# Fitting an antibody to a charged site on inorganic diphosphatase

A charged protein surface is a difficult partner: its side chains are comfortable in water, and a binder must compensate for the water it displaces. This site on the inorganic diphosphatase from Deinococci mixes acidic loops, arginine-bearing strands and small nonpolar patches, all of which an antibody Fv must accommodate. Every structure and binding effect described here is computed, not measured.

Target sequence: MKPEVVVEWSKGRRERWEWRDGAFTYRREGVAAPVNYGFLPDVLNPADGEEVDAVVLGPPLPPKSRTRAPLVGLLWLADGDHKLVLAPGGGPYLEDEAALLAWFEPERRARLECESAAREWLEKLGYQS

Starting design: VH: QVQLQESGPGLVKPSETLSLTCTVSGFQLLYPVVHWVRQAPGKGLEWLGVIFVDDETHYNTPFTSRLTISVDTSKNQFSLKLSSVTAADTAVYYCARKKKGALAHWGQGTLVTVSS VL: EIVLTQSPDFQSVTPKEKVTITCRASQSVSYRLHWYQQKPDQSPKLLIKHADILMSGIPSRFSGSGSGTDFTLTINSLEAEDAATYYCQQMSWSSNTFGQGTKLEIK

The two are predicted to dock like this:
Amino acid sequence: MKPEVVVEWSKGRRERWEWRDGAFTYRREGVAAPVNYGFLPDVLNPADGEEVDAVVLGPPLPPKSRTRAPLVGLLWLADGDHKLVLAPGGGPYLEDEAALLAWFEPERRARLECESAAREWLEKLGYQS
Amino acid sequence: QVQLQESGPGLVKPSETLSLTCTVSGFQLLYPVVHWVRQAPGKGLEWLGVIFVDDETHYNTPFTSRLTISVDTSKNQFSLKLSSVTAADTAVYYCARKKKGALAHWGQGTLVTVSS
Amino acid sequence: EIVLTQSPDFQSVTPKEKVTITCRASQSVSYRLHWYQQKPDQSPKLLIKHADILMSGIPSRFSGSGSGTDFTLTINSLEAEDAATYYCQQMSWSSNTFGQGTKLEIK
Repeated sequence: MKPEVVVEWSKGRRERWEWRDGAFTYRREGVAAPVNYGFLPDVLNPADGEEVDAVVLGPPLPPKSRTRAPLVGLLWLADGDHKLVLAPGGGPYLEDEAALLAWFEPERRARLECESAAREWLEKLGYQS
Repeated sequence: QVQLQESGPGLVKPSETLSLTCTVSGFQLLYPVVHWVRQAPGKGLEWLGVIFVDDETHYNTPFTSRLTISVDTSKNQFSLKLSSVTAADTAVYYCARKKKGALAHWGQGTLVTVSS
Repeated sequence: EIVLTQSPDFQSVTPKEKVTITCRASQSVSYRLHWYQQKPDQSPKLLIKHADILMSGIPSRFSGSGSGTDFTLTINSLEAEDAATYYCQQMSWSSNTFGQGTKLEIK
């Protein structure tokens, strides 16, 4: 499975872009993103119409770009705000994974779950493969 | 569309336990995270607590000895119990869904009156 | 405990005026500050998340700004339907508080 991701925040960059109403808006700067961060444009949460979040491991990608990569896992967070994990070539990107886990507050209890957990979660959101 | 619906007894006697249920519907996520908030008549909003997807709870400090929040995931039902109630616990009780760090969806609320 | 103090507590305003509501935190909350509107006998409605992100479907006359301890909600051309009580909220993993509220009435 190779979902398409729209990149909002590029690995190593501090700029925080937001996609809203068909356009990117610059919001602020943050800490340098440890991985590429964005969303799946083709998967909307039916409850609120918001896009599903995703991260893309590996080399930095341009902000506002679109990419496809293998789905390799799920970043599980205790508050239910999970992120899909994609990796060019299927991984592994062990340094990126460690940096990703360290990016979240300890209280969120971040962990990486396998591809099958990610697929199961997407199916419950109504994603059709 | 996400819908949250609070339900409860309406009237509770002092010193007894207030029990509320929040049912979440129209939601395809496995287990939504729901917060409880209350509002005494004519007063502001007061956060009560939350239960997370791994069943860990966090309560607002004044309520830690009296408040229990739980979930029945098979029914998408969240429960709140507040023990040893007084007139000060009279309020509209809301459940609200957290999304991306903010409380994006709210139920319509249910009034609970504590009176003899 | 983080205390949020709103100003003013109450304001009577004329349509089309610019309205500014402030929220001051007792310690830094970074950008984790949200604004809600509550009309009489209704549930709160999220207007702005993370200080300055306007929620979908909220009129563009609403805007938010600030970071750290000082935050502002602005209504640039007040409409009669904006008569409500407005709350700021800080929410992190371990901390969650609301401001005391600001009531706006239309003259």

Numbering is sequential along each chain. Binder residues carry the label VH or VL, and unlabelled residues belong to the target. Each variant is made from, and compared with, the best design so far, called the reference.

## The heavy-chain loops and the acidic surface

The first variant changes G to M at VH position 26 and Q to F at VH position 28. The glycine only grazes A47, and the glutamine L125. The ranking is about the same, so neither change is kept. The methionine finds no lasting partner, while the phenylalanine takes over from VH F27 against A47, apparently just trading contacts.

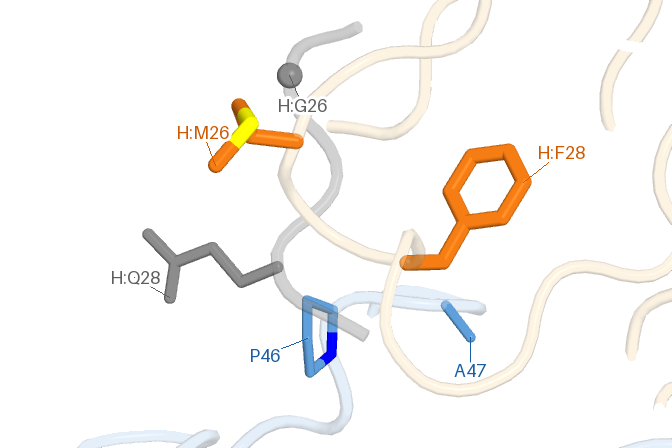
VH Q28F and G26M near P46 and A47, with the old binder overlaid on the new pose, old side chains gray, new ones orange and target residues blue. Each close-up shows one of several predicted models, with close polar atoms joined by dashes; the discussion ignores those that don't recur across predictions.

Next comes K to I at VH position 100. This lysine forms salt bridges with D53 and D81, although it lies near the positive K83. The variant ranks far worse, and no reliable pose emerges. Isoleucine cannot pair with carboxylates, so the lost charge probably helps anchor the antibody.

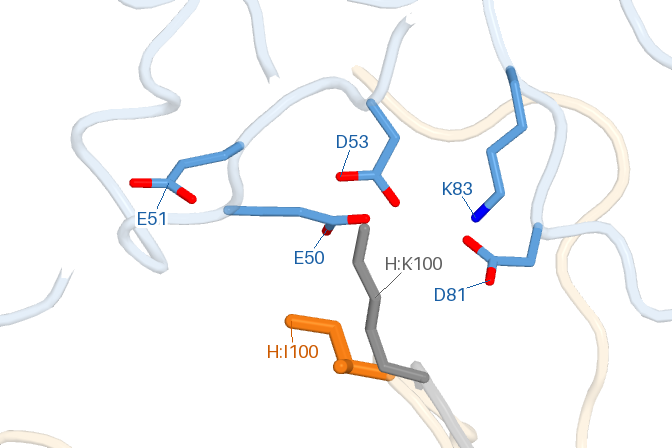
VH K100I beside D53, D81 and K83.

Another variant combines Q to W at VH position 28, which skims L125, with V to F at VH position 53. The valine rests on W76 and A78, sharing a backbone hydrogen bond with the latter. The modelled interface deteriorates sharply, leaving the antibody's placement uncertain. Crowding is plausible, but either new ring could be responsible.

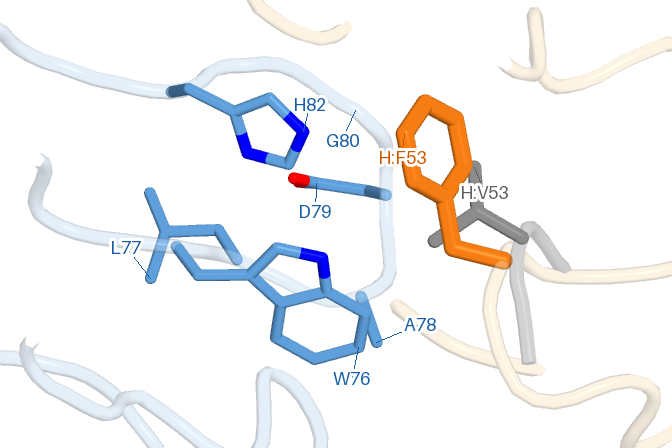
VH V53F near W76, A78 and G80.

## The charged strands and the heavy-chain rim

Still on the starting design, K to V at VH position 99 accompanies I to R at VL position 53. The lysine pairs with D48 and touches E50; the isoleucine lies against E18 and R27. This variant ranks higher and becomes the reference.

The new arginine forms a salt bridge with E18, despite nearby R20 and R27, and the valine sits against D48. VL K49 now pairs with E50, which VH K100 also touches, while VH R97 loses its bridge to D48. The rearranged charge pairs may explain the gain, though neither change is tested alone.

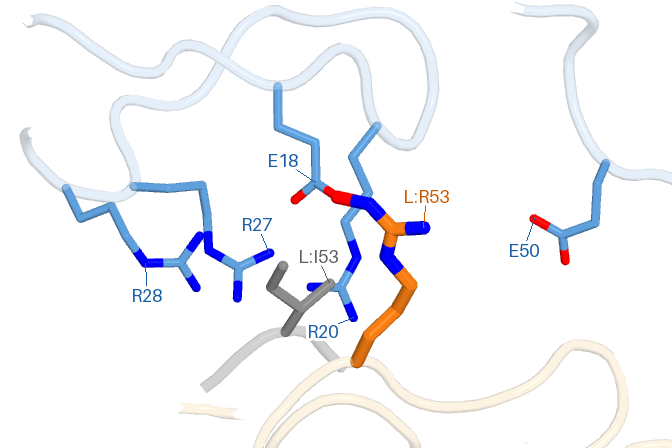
VL I53R among E18, R20 and R27.

The next changes are R to K at VL position 53, the partner of E18, and L to Y at VL position 54, which brushes R20. Predicted affinity is essentially unchanged, and the reference stays. Lysine preserves the salt bridge. The tyrosine meets R20 through packing and a backbone hydrogen bond, without evident net benefit.

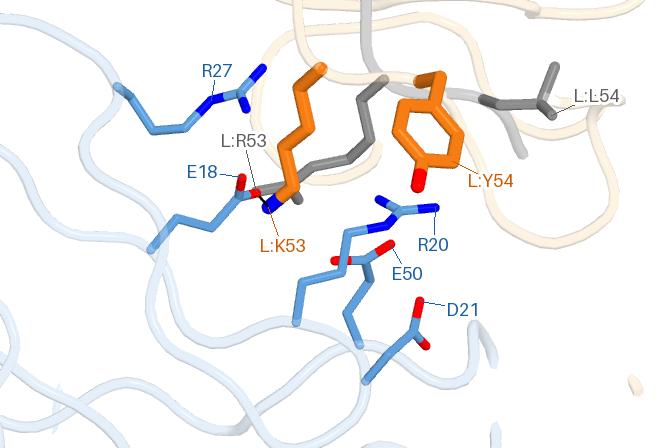
VL R53K and L54Y near E18, R20 and R27.

In the reference, VH Q28 leans on K124 and hydrogen-bonds to its backbone, while framework residue VL K49 pairs with E50. Changing Q to I at VH position 28 and K to H at VL position 49 gives a variant that ranks far lower. These interactions vanish, and neighbouring contacts shift. Losing the E50 bridge is a plausible cause, since histidine is mostly uncharged, but the two effects cannot be separated.

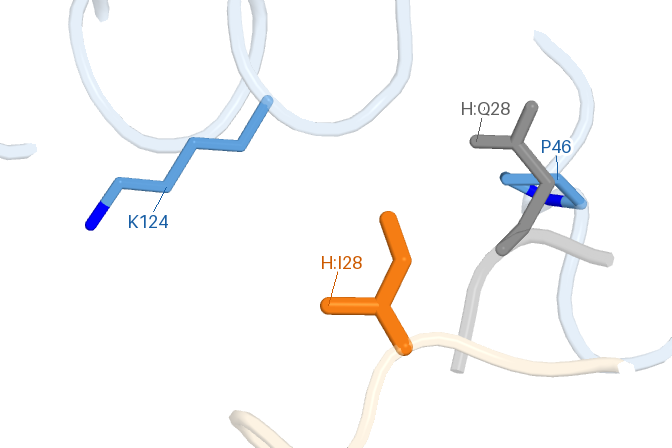
VH Q28I near P46 and K124, with the old binder overlaid on the new pose.

Q to N at VH position 28 and R to N at VL position 53 alter the partners of K124 and E18. The variant ranks level with the reference and is set aside. VH N28 still touches K124 but loses the hydrogen bond. VL N53 hydrogen-bonds to E18 and R20 and touches R27, perhaps offsetting the lost salt bridge with less repulsion.

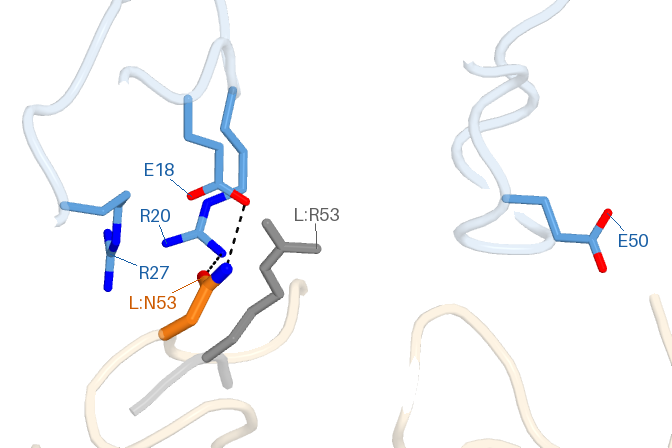
VL R53N beside E18, R20 and R27.

Q to S at VH position 28, again beside K124, comes with Y to D at VL position 31, whose ring lies on R28. The ranking hardly moves, so the reference stands. Serine scarcely reaches K124, while aspartate forms salt bridges with R27 and R28. Such bridges may only repay the cost of shedding water.

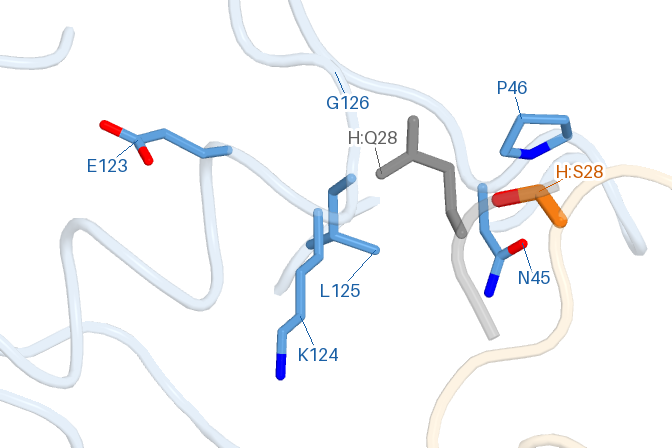
VH Q28S near P46, K124 and L125.

## Around W76 and the adjoining loop

V to L at VH position 53 is a single change to the residue resting on W76 and A78. The modelled interface improves, and leucine is carried forward. It keeps that packing and the backbone hydrogen bond with A78, and also reaches G80, though VH K100 loses packing against D81. The longer side chain probably fills this patch more completely.

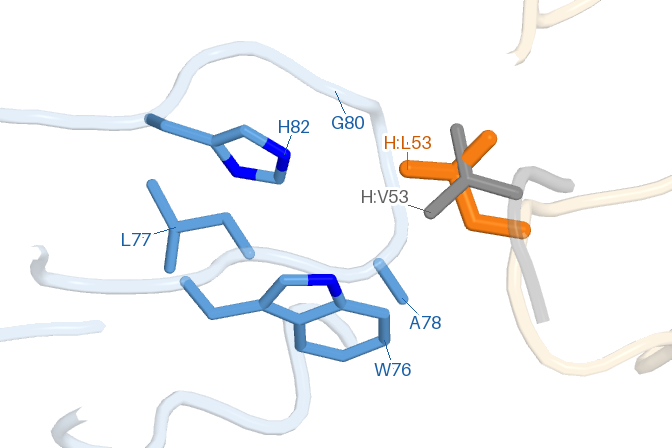
VH V53L against W76, A78 and G80.

E to I at VH position 56 is then paired with W to V at VL position 93. The glutamate touches R109, and the tryptophan covers D79, E105 and R108. Performance in silico is similar, and the pair is not adopted. Isoleucine still meets R109, and valine touches E105, E107 and R108, suggesting that the large ring is dispensable.

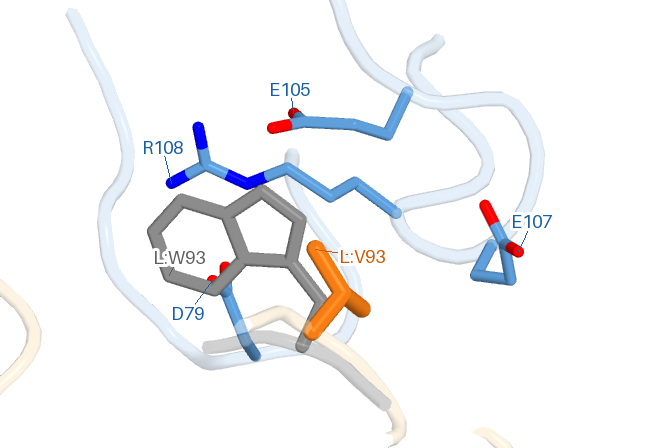
VL W93V near D79, E105, E107 and R108.

The following variant changes F to V at VH position 52 and D to W at VH position 54. The phenylalanine lies over A78 and D79; the aspartate touches W76 and forms a salt bridge with R109. Predicted affinity is far lower, with no dependable pose to inspect. Lost charge pairing, added bulk or reduced packing could each contribute.

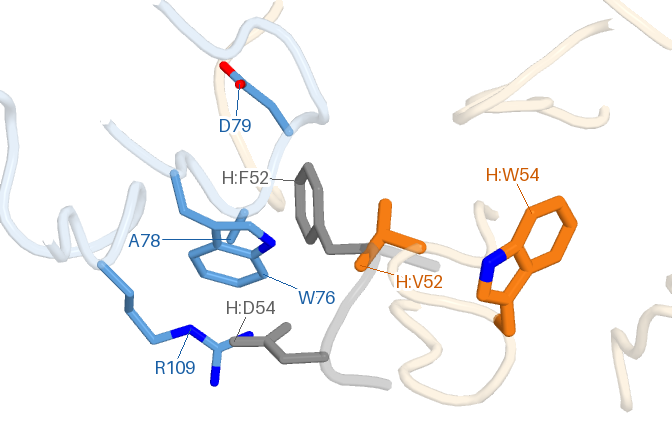
VH F52V and D54W near W76, A78, D79 and R109.

Y to D at VH position 31, which has no consistent partner, joins F to L at VH position 52, over A78 and D79. This variant outperforms the reference in silico and replaces it. The aspartate hydrogen-bonds to H82, leucine retains the A78 contact, and VH Q28 engages P46 and the K124 backbone. The added polar contacts may help, but the credit belongs to the pair.

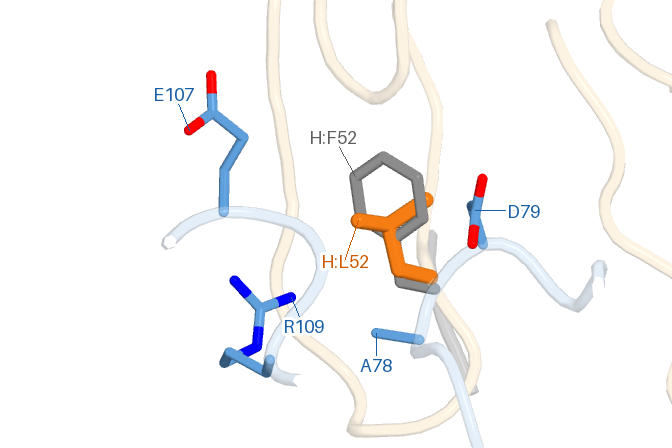
VH F52L beside A78 and D79.

## The light-chain loops and the helical edges

M to Q at VL position 55 changes a residue in glancing contact with E50. The variant ranks about equally, and methionine stays. Glutamine is just as marginal, which may explain the outcome. Nearby, VL D52 gains a bridge to R28, while VL R53 approaches the like-charged R27.

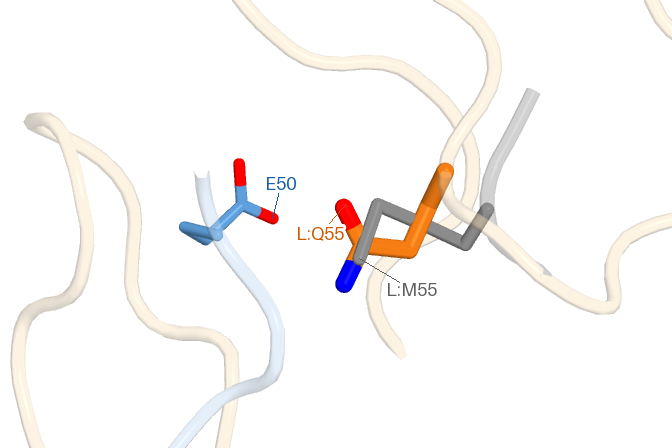
VL M55Q near E50.

Next, R to N at VL position 32, which lacks a stable target contact, accompanies W to V at VL position 93, over D79, E105 and R108. Predicted affinity is higher, and both changes enter the reference. Valine touches D79, E107 and R108, asparagine stays unengaged, and VH K100 loses its bridge to D81. These contacts do not explain the gain. Because the same valine earlier appears in a neutral pair, removing the arginine may matter, but the background also differs.

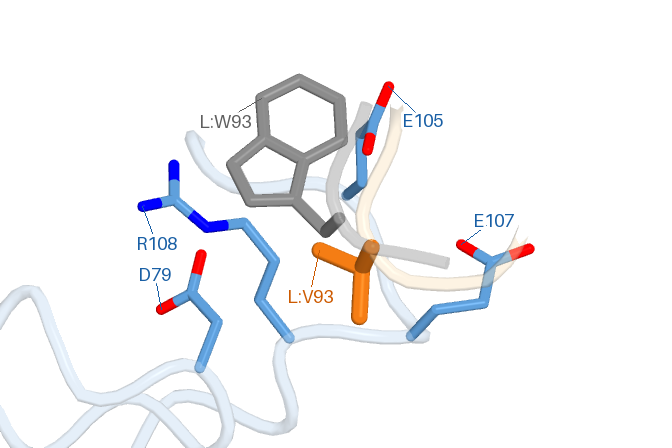
VL W93V beside D79, E107 and R108.

E to I at VH position 56 and R to K at VL position 53 replace residues now salt-bridged to R109 and E18, respectively. The ranking holds steady, as does the reference. Lysine keeps the E18 bridge, while the isoleucine and VH D54 pack against R109, possibly compensating for the lost charge pair.

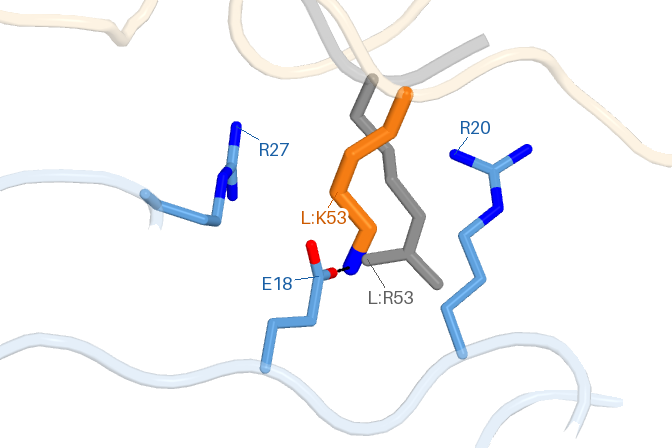
VL R53K among E18, R20 and R27.

Y to F at VL position 31, against R28, is combined with R to Y at VL position 53, which pairs with E18 and touches R20. The modelled interface is about as good, and neither change is retained. Phenylalanine keeps the R28 contact, and tyrosine lies against E18 and R20. Packing and reduced repulsion may balance the missing salt bridge.

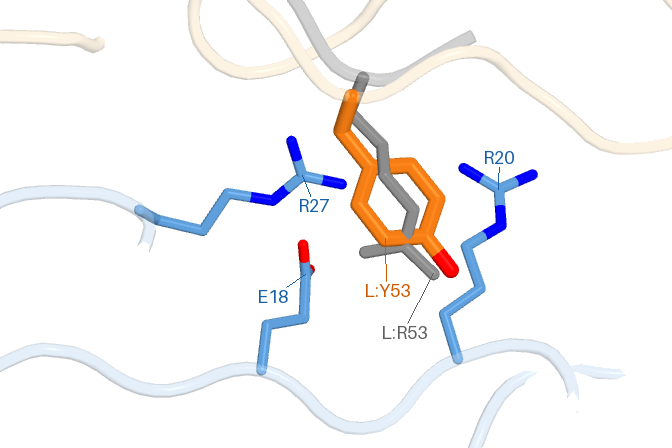
VL R53Y near E18, R20 and R27.

L to N at VH position 30 comes with D to G at VL position 52. The leucine nestles against W121, K124 and L125, and the aspartate pairs with R27. The variant ranks lower and is dropped. Asparagine keeps those neighbours and adds a hydrogen bond to the W121 backbone, but glycine hardly reaches R27. The cost could come from the lost bridge or from placing an amide on a largely nonpolar patch.

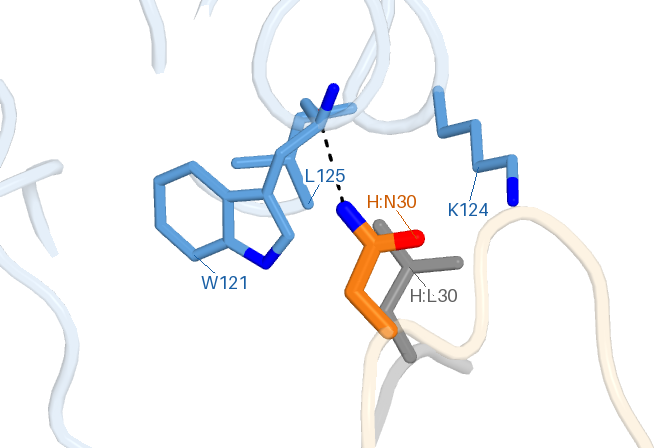
VH L30N against W121, K124 and L125.

## The interface as a whole

The best design ranks far higher than the start. It carries Y to D, F to L, V to L and K to V at VH positions 31, 52, 53 and 99, plus R to N, I to R and W to V at VL positions 32, 53 and 93.

Final design: VH: QVQLQESGPGLVKPSETLSLTCTVSGFQLLDPVVHWVRQAPGKGLEWLGVILLDDETHYNTPFTSRLTISVDTSKNQFSLKLSSVTAADTAVYYCARKVKGALAHWGQGTLVTVSS VL: EIVLTQSPDFQSVTPKEKVTITCRASQSVSYNLHWYQQKPDQSPKLLIKHADRLMSGIPSRFSGSGSGTDFTLTINSLEAEDAATYYCQQMSVSSNTFGQGTKLEIK

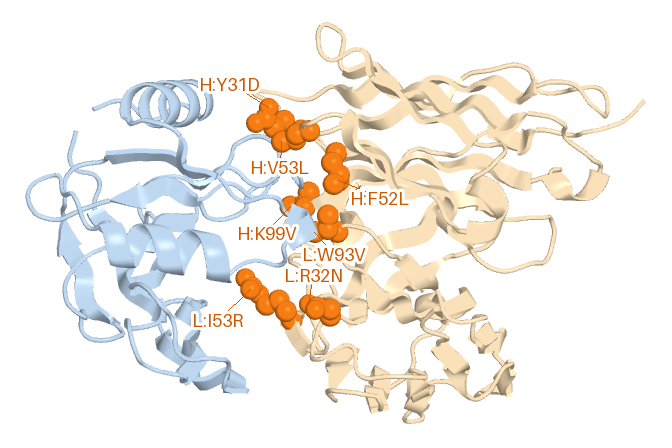
The final complex, with the target pale blue, the binder pale orange and side chains that differ from the start as orange spheres.

The predictions favor positive side chains facing the acidic surface, most clearly VH K100 at D53. The best model also pairs VH R97 with D48, VH K98 with D79 and VL K49 with E50. Its acidic residues meet R109 (VH D54), R27 (VL D52) and H82 (VH D31).

The nonpolar patches are predicted to suit leucine: at VH position 53 against W76, A78 and G80 and, on less direct evidence, at VH positions 52 and 30. VL position 53 accepts several side chains capable of hydrogen bonding, and VL position 31 and VH position 56 also appear tolerant.

The predictions argue against a nonpolar replacement for VH K100. Paired changes also suggest caution with bulky aromatics at VH positions 53 and 54, and with removing the charges of VH D54, VL K49 or VL D52. An extra hydrogen bond or salt bridge does not by itself ensure higher predicted affinity.